The target is a hemerythrin-like domain-containing protein from Pseudoduganella. The site is a mostly helical surface, mixing hydrophobic patches with charged side chains, plus a loop near the N-terminus.

Target sequence: MEQQCLPADMVLGEPTLDTAHGKTFAALVNTLALPEDQFMAAYGDVVDGIETDFRYEEQLMESFQCPDAALHRAQHARMLAGLHHAESALMQGDADPAHRALRALVDWLPFHIVTQDRHLLRMVRQGNGAAPVPAY

The starting antibody Fv: VH: EVQLVESGGGLVQPGGSLRLSCAASGFTDIFQYDHWVRQAPGKGLEWVASIYAFLGGTYYADSVKGRFTISADTSKNTAYLQMNSLRAEDTAVYYCARDKSSHYFAYWGQGTLVTVSS VL: DIQMTQSPSSLSASVGDRVTITCRASQSVYVFLAWYQQKPGKAPKLLIYSANRLQSGVPSRFSGSRSGTDFTLTISSLQPEDFATYYCQQLLSSPYTFGQGTKVEIK

Structure prediction before any mutation:
């Protein structure tokens, strides 16, 4: 099994977030490399993981009353809508939208992390100091 | 089938600005990325910038960060490259490219020449 | 940044020859690698994507392979229309770097 290294651009320096981001990135890359018959089964699990991560981040934003939460939530909602649209096509036998969706996310996730999640962490640390963020 | 047409190239003085356009026709979806790649005369290909218009993700080569801005208007199926503070080393043919399915840069425009000189 | 090193920089071959061009990534890019052909005055044309998948409309004499971080483009029987410059590109993460190119000349 190939070892997945979290790209340096994605490292925030917070162990809980960095671990979750690393697992999500590895899942994306590994799922895209799967044979077609395994890809279809793995797609749903990747989407579930992403939904869990986005829900956690939104709970943090609510708990710390982050002022830019609306933009961050909108990005989550638009990506999830795309993933669910692709899942509908996959269930009808068309895997191309699902492959495109995961490929887009491999490129987009680092951008999202260094822009929105880094900002979220900064806001959390203003309200919580250097204490670890809550567990999932 | 996707077709791409660049426009907006020309002659400009150092420190000047140009805006390139990449007008696309044909298929679009919410997962597509648009790219700019340049090639200086007699040199190889250099990736310049990419945009994920659906979510606003933007990506730049270090050589152009802070000077170039990529944008898109999805209603017009068009990507843009705003080039400011141009330098002689920015002289190149600029290509736009678009992905399809799981492979990037499947569709390319014809290129537009940008010449930066006094 | 992921560096892509192509070899050779140029080569000459006869029509009918088997030609190989290699590209080495400075770190793993998995299968996220593409090969392009460019003729003078023209835009690049995608030949191979995902390391070994042939783009639609590309002749079957072109093939790609991967061994770790080493990637190979093969032309099984060189044709007159195949003299061009060839580029690899990694597509795992930005910056999406190209190799420096390999010019193929027909003797």
């Amino acid at each position: 099994m190939e070892q997945q290294c979290l790209p340096a651009d994605m490292v925030l320096g917070e162990p809980t977030l960095d671990t979750a981001h690393g697992k999500t990135f590895a899942a994306l890359v590994n799922t895209l490399a799967l044979p077609e018959d395994q890809f279809m089964a793995a797609y749903g699990d990747v989407v579930d993981g992403i939904e869990t991560d986005f829900r956690y981040e939104e709970q943090l934003m609510e708990s710390f009353q982050c002022p830019d939460a609306a933009l961050h939530r909108a990005q989550h909602a638009r990506m999830l809508a795309g993933l669910h649209h692709a899942e509908s096509a996959l269930m009808q036998g068309d895997a191309d939208p699902a492959h495109r969706a995961l490929r887009a996310l491999v490129d987009w996730l680092p951008f999202h992390i260094v822009t929105q999640d880094r900002h979220l962490l900064r806001m959390v640390r203003q309200g919580n100091g250097a204490a670890p963020v809550p567990a999932y | 089938e996707v077709q791409l047409v660049e426009s907006g190239g020309g002659l400009v003085q150092p420190g000047g600005s140009l805006r390139l356009s990449c007008a696309a026709s044909g298929f679009t979806d919410i997962f597509q990325y648009d790219h700019w790649v340049r090639q200086a005369p007699g040199k190889g290909l250099e990736w310049v910038a990419s945009i994920y218009a659906f979510l606003g993700g933007t990506y730049y080569a270090d050589s152009v960060k802070g000077r170039f801005t990529i944008s898109a208007d999805t209603s017009k199926n068009t990507a843009y490259l705003q080039m400011n503070s141009l330098r002689a080393e920015d002289t190149a043919v600029y290509y736009c490219a678009r992905d399809k399915s799981s492979h990037y840069f499947a569709y390319w425009g014809q290129g537009t020449l940008v010449t930066v000189s006094s | 940044d992921i560096q892509m090193t192509q070899s050779p920089s140029s080569l000459s071959a006869s029509v009918g020859d088997r030609v190989t061009i290699t590209c080495r990534a400075s770190q793993s890019v998995y299968v996220f690698l593409a090969w392009y052909q460019q003729k003078p005055g023209k835009a690049p044309k995608l030949l191979i994507y995902s390391a070994n998948r042939l783009q639609s409309g590309v002749p079957s004499r072109f093939s790609g392979s991967r061994s770790g971080t080493d990637f190979t483009l093969t032309i099984s029987s060189l044709q007159p229309e195949d003299f061009a410059t060839y580029y690899c590109q990694q597509l795992l993460s930005s910056p999406y770097t190209f190799g420096q190119g390999t010019k193929v000349e027909i003797k």

Binder residues are marked HC (heavy chain) or LC (light chain) and numbered sequentially along each chain; unmarked residues are the target's. Every structure and binding outcome here is computed, not measured. Each mutant is built on the best design so far, called the reference, and compared with it.

## Mutant 1

Problem: HC D29 forms a salt bridge with R100, and HC G57 grazes F111. Up, down or flat: where does HC D29->Y/HC G57->K send binding?

Solution: Sharply down, in the prediction. No reliable pose emerges, though losing the salt bridge is a plausible cost.

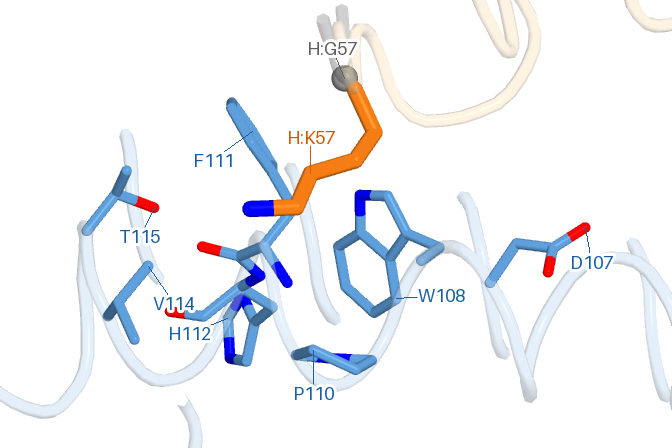
HC G57->K overlaid on the reference pose near W108 and F111, with old in gray, new in orange and target residues in blue. In every panel, a dashed line is a polar contact in that particular model; the discussion ignores those that don't recur across predictions.

## Mutant 2

Problem: HC Y33 contacts A104 and D107 and hydrogen-bonds to the backbone of A104 and W108; HC G57 grazes F111. Does HC Y33->K/HC G57->I weaken or strengthen the grip?

Solution: It greatly strengthens the predicted grip, and becomes the reference. HC K33 forms a salt bridge with D107, while HC I57 rests against W108. Charge pairing, added hydrophobic contact or both may be responsible.

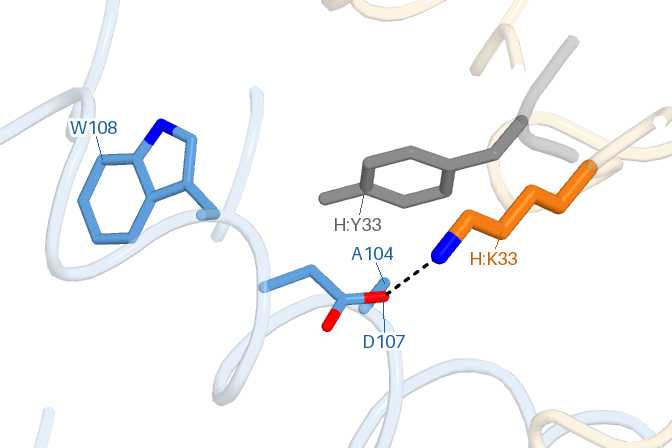
HC Y33->K beside A104, D107 and W108.

## Mutant 3

Problem: HC F31 lies against M79, G82, R100, A101 and A104. HC K100 and HC S101 hydrogen-bond to R100 and D96 respectively, and LC Y30 touches V29. With HC F31->Y/HC K100->D/HC S101->G/LC Y30->T, would binding get stronger?

Solution: No, it is predicted to weaken greatly. LC T30 still touches V29, but HC Y31 keeps only A101 and A104, and both hydrogen bonds vanish. Those losses probably add up.

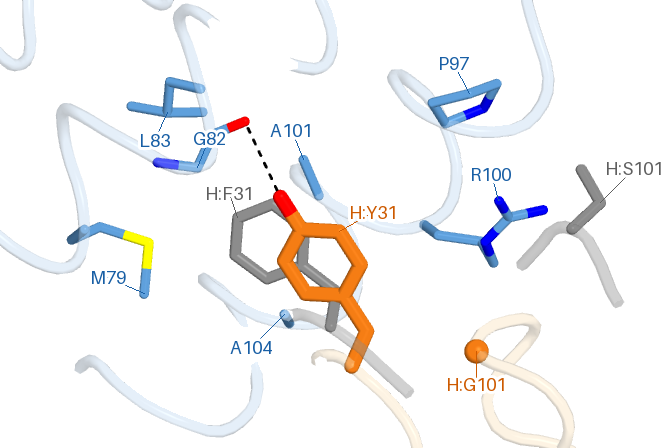
HC F31->Y/HC S101->G near G82, R100 and A104.

## Mutant 4

Problem: LC V31 touches A33, LC Y96 brushes D107, and HC A53 and LC N52 make no lasting contact. Is HC A53->P/LC V31->Y/LC N52->S/LC Y96->W tolerated without losing affinity?

Solution: Yes, predicted affinity even improves, and all four mutations carry forward. LC Y31 covers V29, L32 and A33 and hydrogen-bonds to the target backbone. The other three make little or no contact, so this tyrosine may explain the gain, but it is never tested alone.

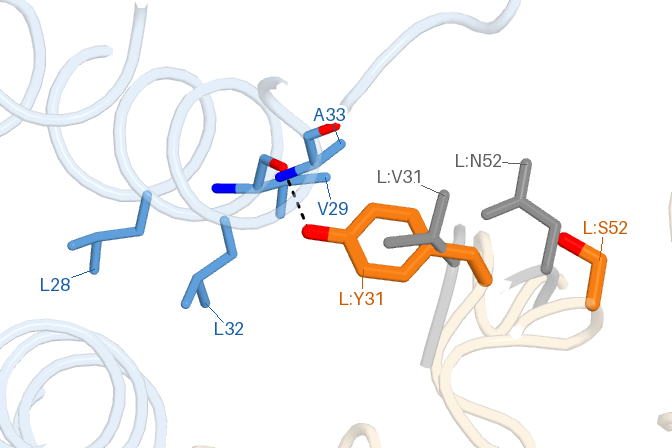
LC V31->Y/LC N52->S with V29, L32 and A33.

## Mutant 5

Problem: HC K33 pairs with D107 close to the positive R103. HC Y52 contacts A104 and hydrogen-bonds to D107. Does HC K33->R/HC Y52->K make a weaker binder?

Solution: Yes, much weaker by prediction, with no dependable pose. Trading an aromatic ring for another positive charge near R103 may be the trouble.

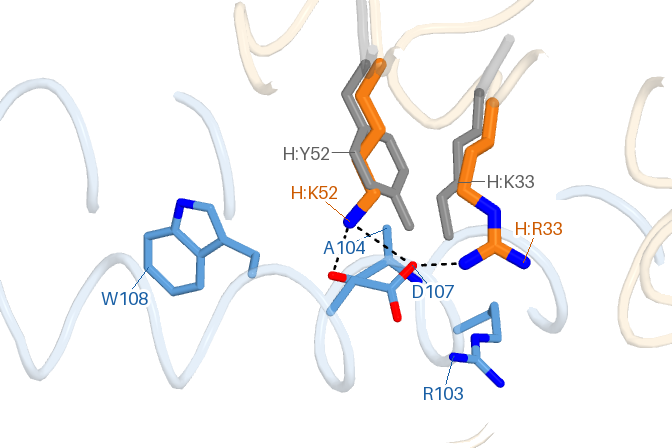
HC K33->R/HC Y52->K around R103, A104 and D107.

## Mutant 6

Problem: HC I57 now leans on F111, and HC S101 shares a backbone hydrogen bond with R100. Is binding up, down or flat with HC I57->Y/HC S101->W?

Solution: Predicted binding is far down. Yet HC Y57 hydrogen-bonds to W108, and HC W101 reaches D96 and H99. The contacts do not explain this loss.

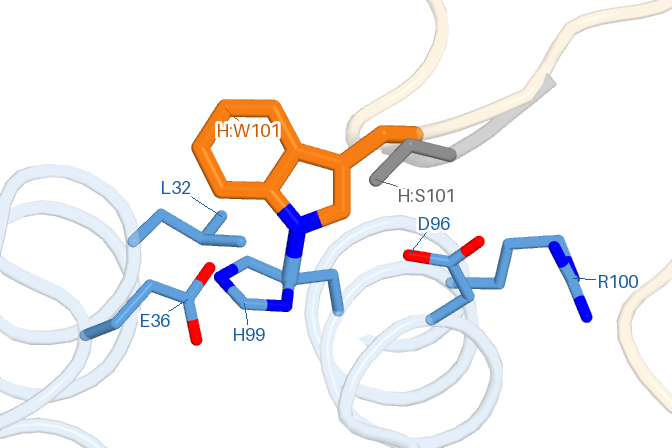
HC S101->W beside D96, H99 and R100.

## Mutant 7

Problem: HC F31 covers the patch around G82 and A101, and the HC F54 backbone hydrogen-bonds to R78. Does HC F31->Y/HC F54->W loosen or tighten the grip?

Solution: Neither: the modelled grip is essentially unchanged, and the reference stays. HC Y31 hydrogen-bonds to the backbone of G82 and A86, while HC W54 spreads over M79, G82, A101 and A104. Losing the HC K33 salt bridge might offset these gains.

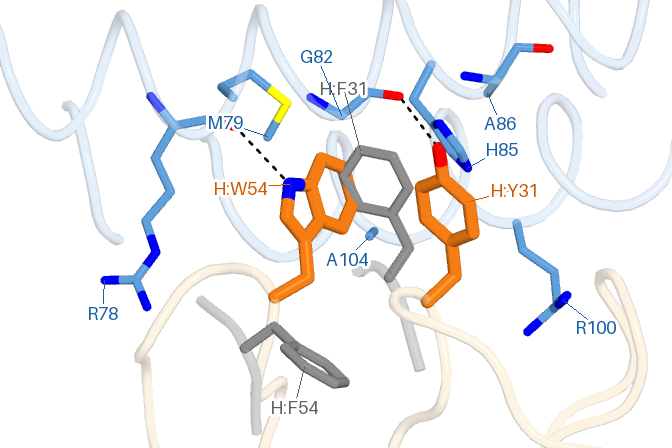
HC F31->Y/HC F54->W with R78, G82 and A86.

## Mutant 8

Problem: HC Y59 hydrogen-bonds to the D107 backbone. LC L92 touches F25 and bonds through its backbone to R103. If the binder carried HC Y59->K/LC L92->H, would it bind more strongly?

Solution: No, computed binding falls steeply, and the pose is uncertain. Both replacements are more polar, which may suit these spots poorly.

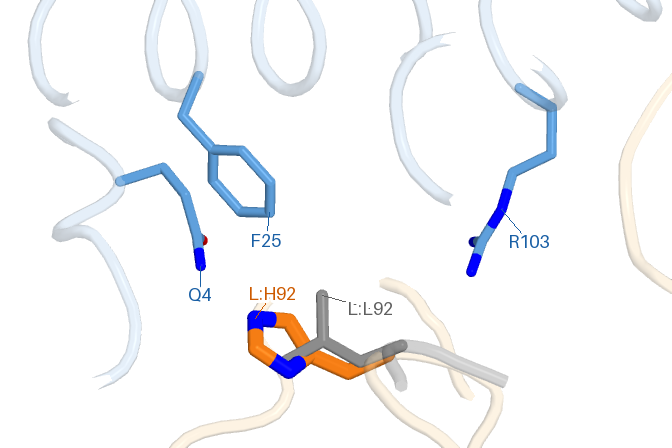
LC L92->H near Q4, F25 and R103.

## Mutant 9

Problem: HC F31 covers the G82 patch. Backbone hydrogen bonds link HC F54 to R78, and both HC K100 and HC S101 to R100. Does affinity survive HC F31->I/HC F54->G/HC K100->T/HC S101->L?

Solution: No, much of the predicted affinity is lost. The pose changes: HC L101 takes over the patch, HC I31 bonds to R78, and HC G54 and HC T100 lose steady contact. Removing two aromatic rings may undermine the original fit.

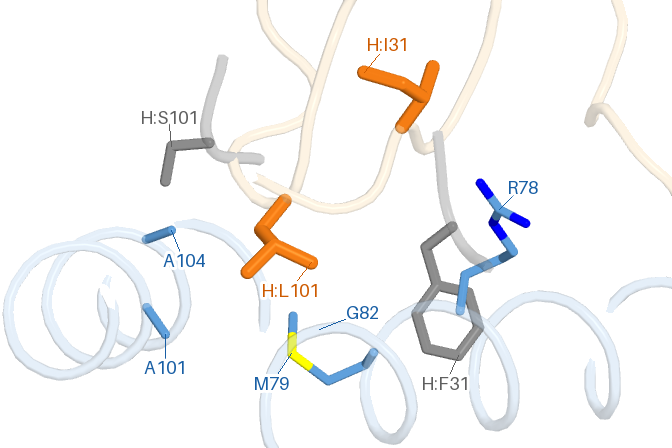
HC F31->I/HC S101->L near R78, G82 and A104, with the reference overlaid on the new pose.

## Mutant 10

Problem: HC I30 touches G82, HC K33 pairs with D107, HC F54 bonds to R78, and LC L92 contacts F25 and R103. Does HC I30->P/HC K33->R/HC F54->M/LC L92->H weaken the binder?

Solution: Yes, it is predicted to be weaker. The salt bridge and backbone bonds at these positions persist, but HC P30 leaves G82 and LC H92 leaves F25, suggesting that lost packing matters.

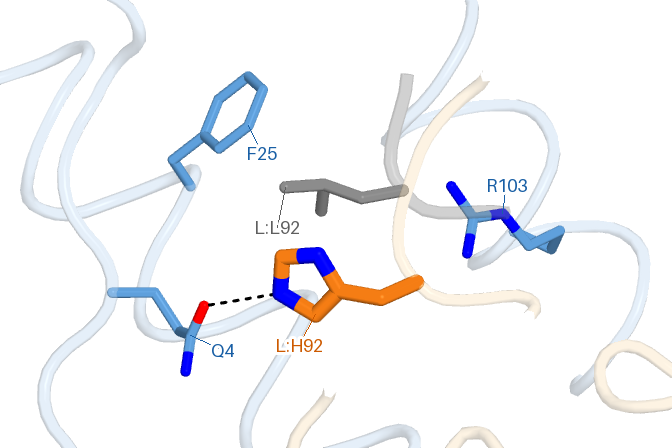
LC L92->H alongside Q4, F25 and R103.

## Mutant 11

Problem: HC Y52 contacts A104 and D107, HC L55 touches R78, and HC S101 bonds to R100. LC Y30 spans E2, Q4, C5, F25 and V29. Up, down or flat for HC Y52->N/HC L55->H/HC S101->E/LC Y30->D?

Solution: Far down in computed binding, without a trustworthy pose. Replacing two well-connected tyrosines with small polar residues is one likely cause.

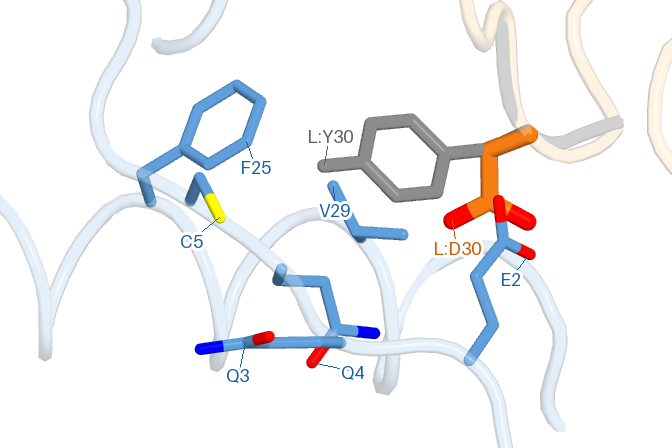
LC Y30->D overlaid on the reference pose near E2, C5 and F25.

## Mutant 12

Problem: HC Y52 bonds to D107 and HC S101 to R100. The LC L91 and LC L92 backbones hold R103, and LC L92 also touches F25. Would HC Y52->H/HC S101->G/LC L91->V/LC L92->I weaken or strengthen the grip?

Solution: It greatly weakens the predicted grip, leaving no convincing pose. A smaller ring, a more flexible loop or branching near the backbone could each disturb the fit.

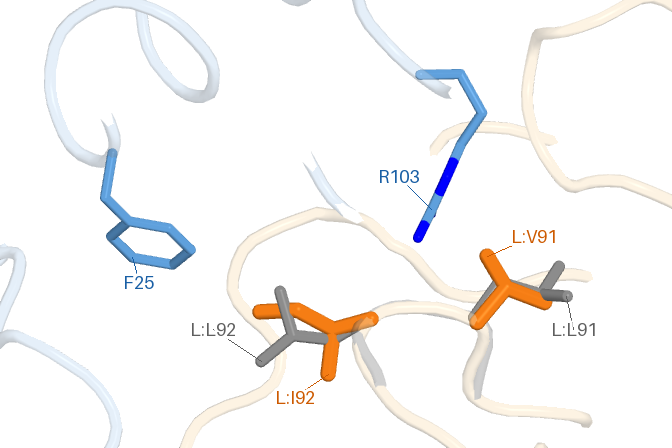
LC L91->V/LC L92->I overlaid on the reference pose beside F25 and R103.

## Mutant 13

Problem: HC F31 touches M79, G82, R100, A101 and A104, while HC K33 pairs with D107 near R103. With HC F31->L/HC K33->L, would binding get stronger?

Solution: Yes, predicted binding strengthens, and this becomes the reference. HC L31 keeps all those contacts except M79, HC L33 only skims R100 and D107, and HC I30 and HC F54 gain packing. The salt bridge appears dispensable here, perhaps because removing lysine also relieves repulsion from R103.

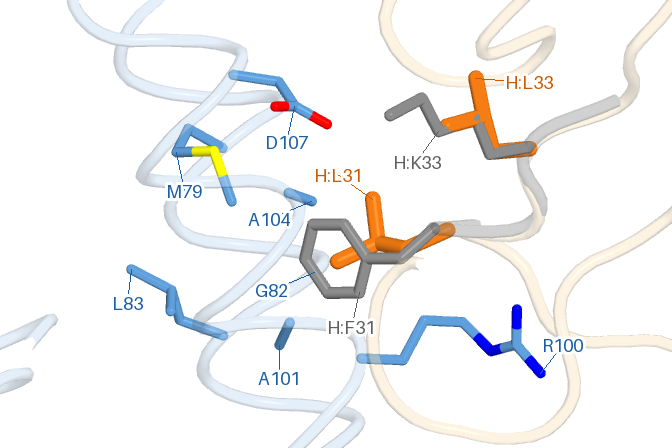
HC F31->L/HC K33->L with G82, R100, A104 and D107.

## Mutant 14

Problem: HC K100 now brushes R100, and HC S101 sits against D96. Is HC K100->D/HC S101->E tolerated without losing affinity?

Solution: No, predicted affinity drops heavily, and the binder cannot be placed reliably. D96 may repel the two new acidic side chains, despite the nearby R100.

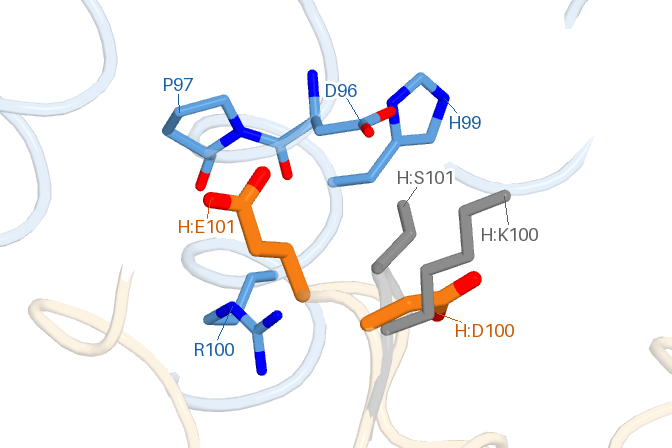
HC K100->D/HC S101->E overlaid on the reference pose near D96 and R100.

## Mutant 15

Problem: HC L31 covers the G82 patch, HC Y52 contacts A104 and D107, HC L55 touches R78 and M79, and LC L91 bonds to R103. Does HC L31->D/HC Y52->M/HC L55->G/LC L91->G make a weaker binder?

Solution: Yes, far weaker as modelled, with no credible pose. Stripping out three leucines and putting a charge against a largely nonpolar patch probably contribute.

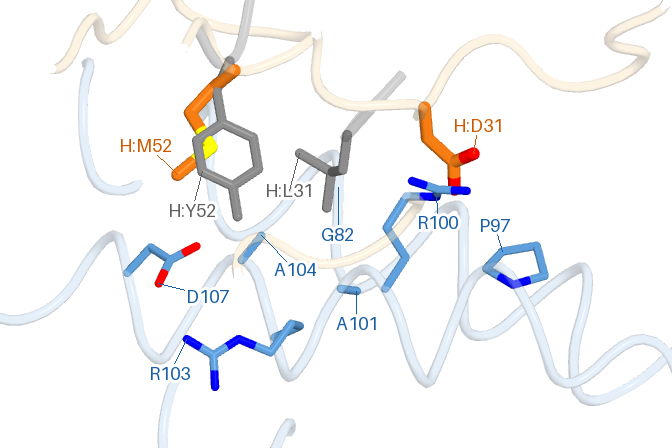
HC L31->D/HC Y52->M overlaid on the reference pose near G82, A104 and D107.

## Mutant 16

Problem: HC F54 rests on R78 and A81 and hydrogen-bonds to R78; HC Y59 bonds to the D107 backbone. Does HC F54->I/HC Y59->L leave binding up, down or flat?

Solution: Steeply down, by prediction. HC I54 scarcely reaches R78, and HC L59 has no stable contact. The smaller aliphatic side chains seem unable to replace the rings' reach or the tyrosine hydroxyl.

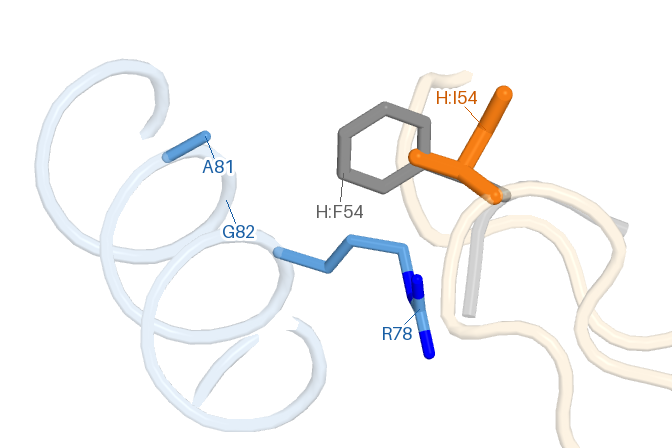
HC F54->I beside R78, A81 and G82.

## What this target wants

The best design is mutant 13, which also carries the mutations of mutants 2 and 4. It is predicted to bind far better than the start, with a confidently modelled interface.

Its sequence: VH: EVQLVESGGGLVQPGGSLRLSCAASGFTDILQLDHWVRQAPGKGLEWVASIYPFLGITYYADSVKGRFTISADTSKNTAYLQMNSLRAEDTAVYYCARDKSSHYFAYWGQGTLVTVSS VL: DIQMTQSPSSLSASVGDRVTITCRASQSVYYFLAWYQQKPGKAPKLLIYSASRLQSGVPSRFSGSRSGTDFTLTISSLQPEDFATYYCQQLLSSPWTFGQGTKVEIK

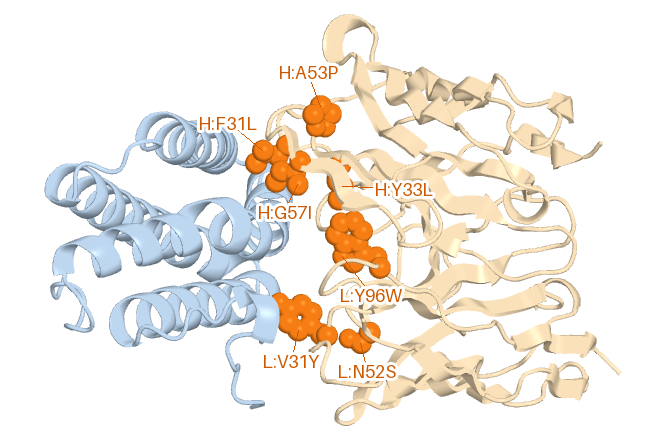
The final complex, with the target pale blue, the binder pale orange and side chains that differ from the start as orange spheres.

On the heavy chain, the predictions favor hydrophobic coverage of the helices: HC L31 over G82, A101 and A104, HC F54 and HC L55 around R78, and HC I57 against W108 and F111. Tyrosines HC Y52 and HC Y59 supply hydrogen bonds to D107, and acidic HC D29 pairs with R100. Neutral HC L33 suffices, at least alongside HC L31.

On the light chain, they favor aromatic LC Y30, LC Y31 and LC F32 around V29, with LC R66 pairing with E2. LC L91 offers its backbone to R103, and hydrophobic LC L92 meets F25.

The predictions discourage acidic residues beside D96, extra positive charge near R103, and giving up the rings of HC Y52, HC F54, HC Y59 or LC Y30. Every mutant replacing the small HC S101 also fares far worse. Because all mutations come in groups, these preferences for individual positions remain inferences.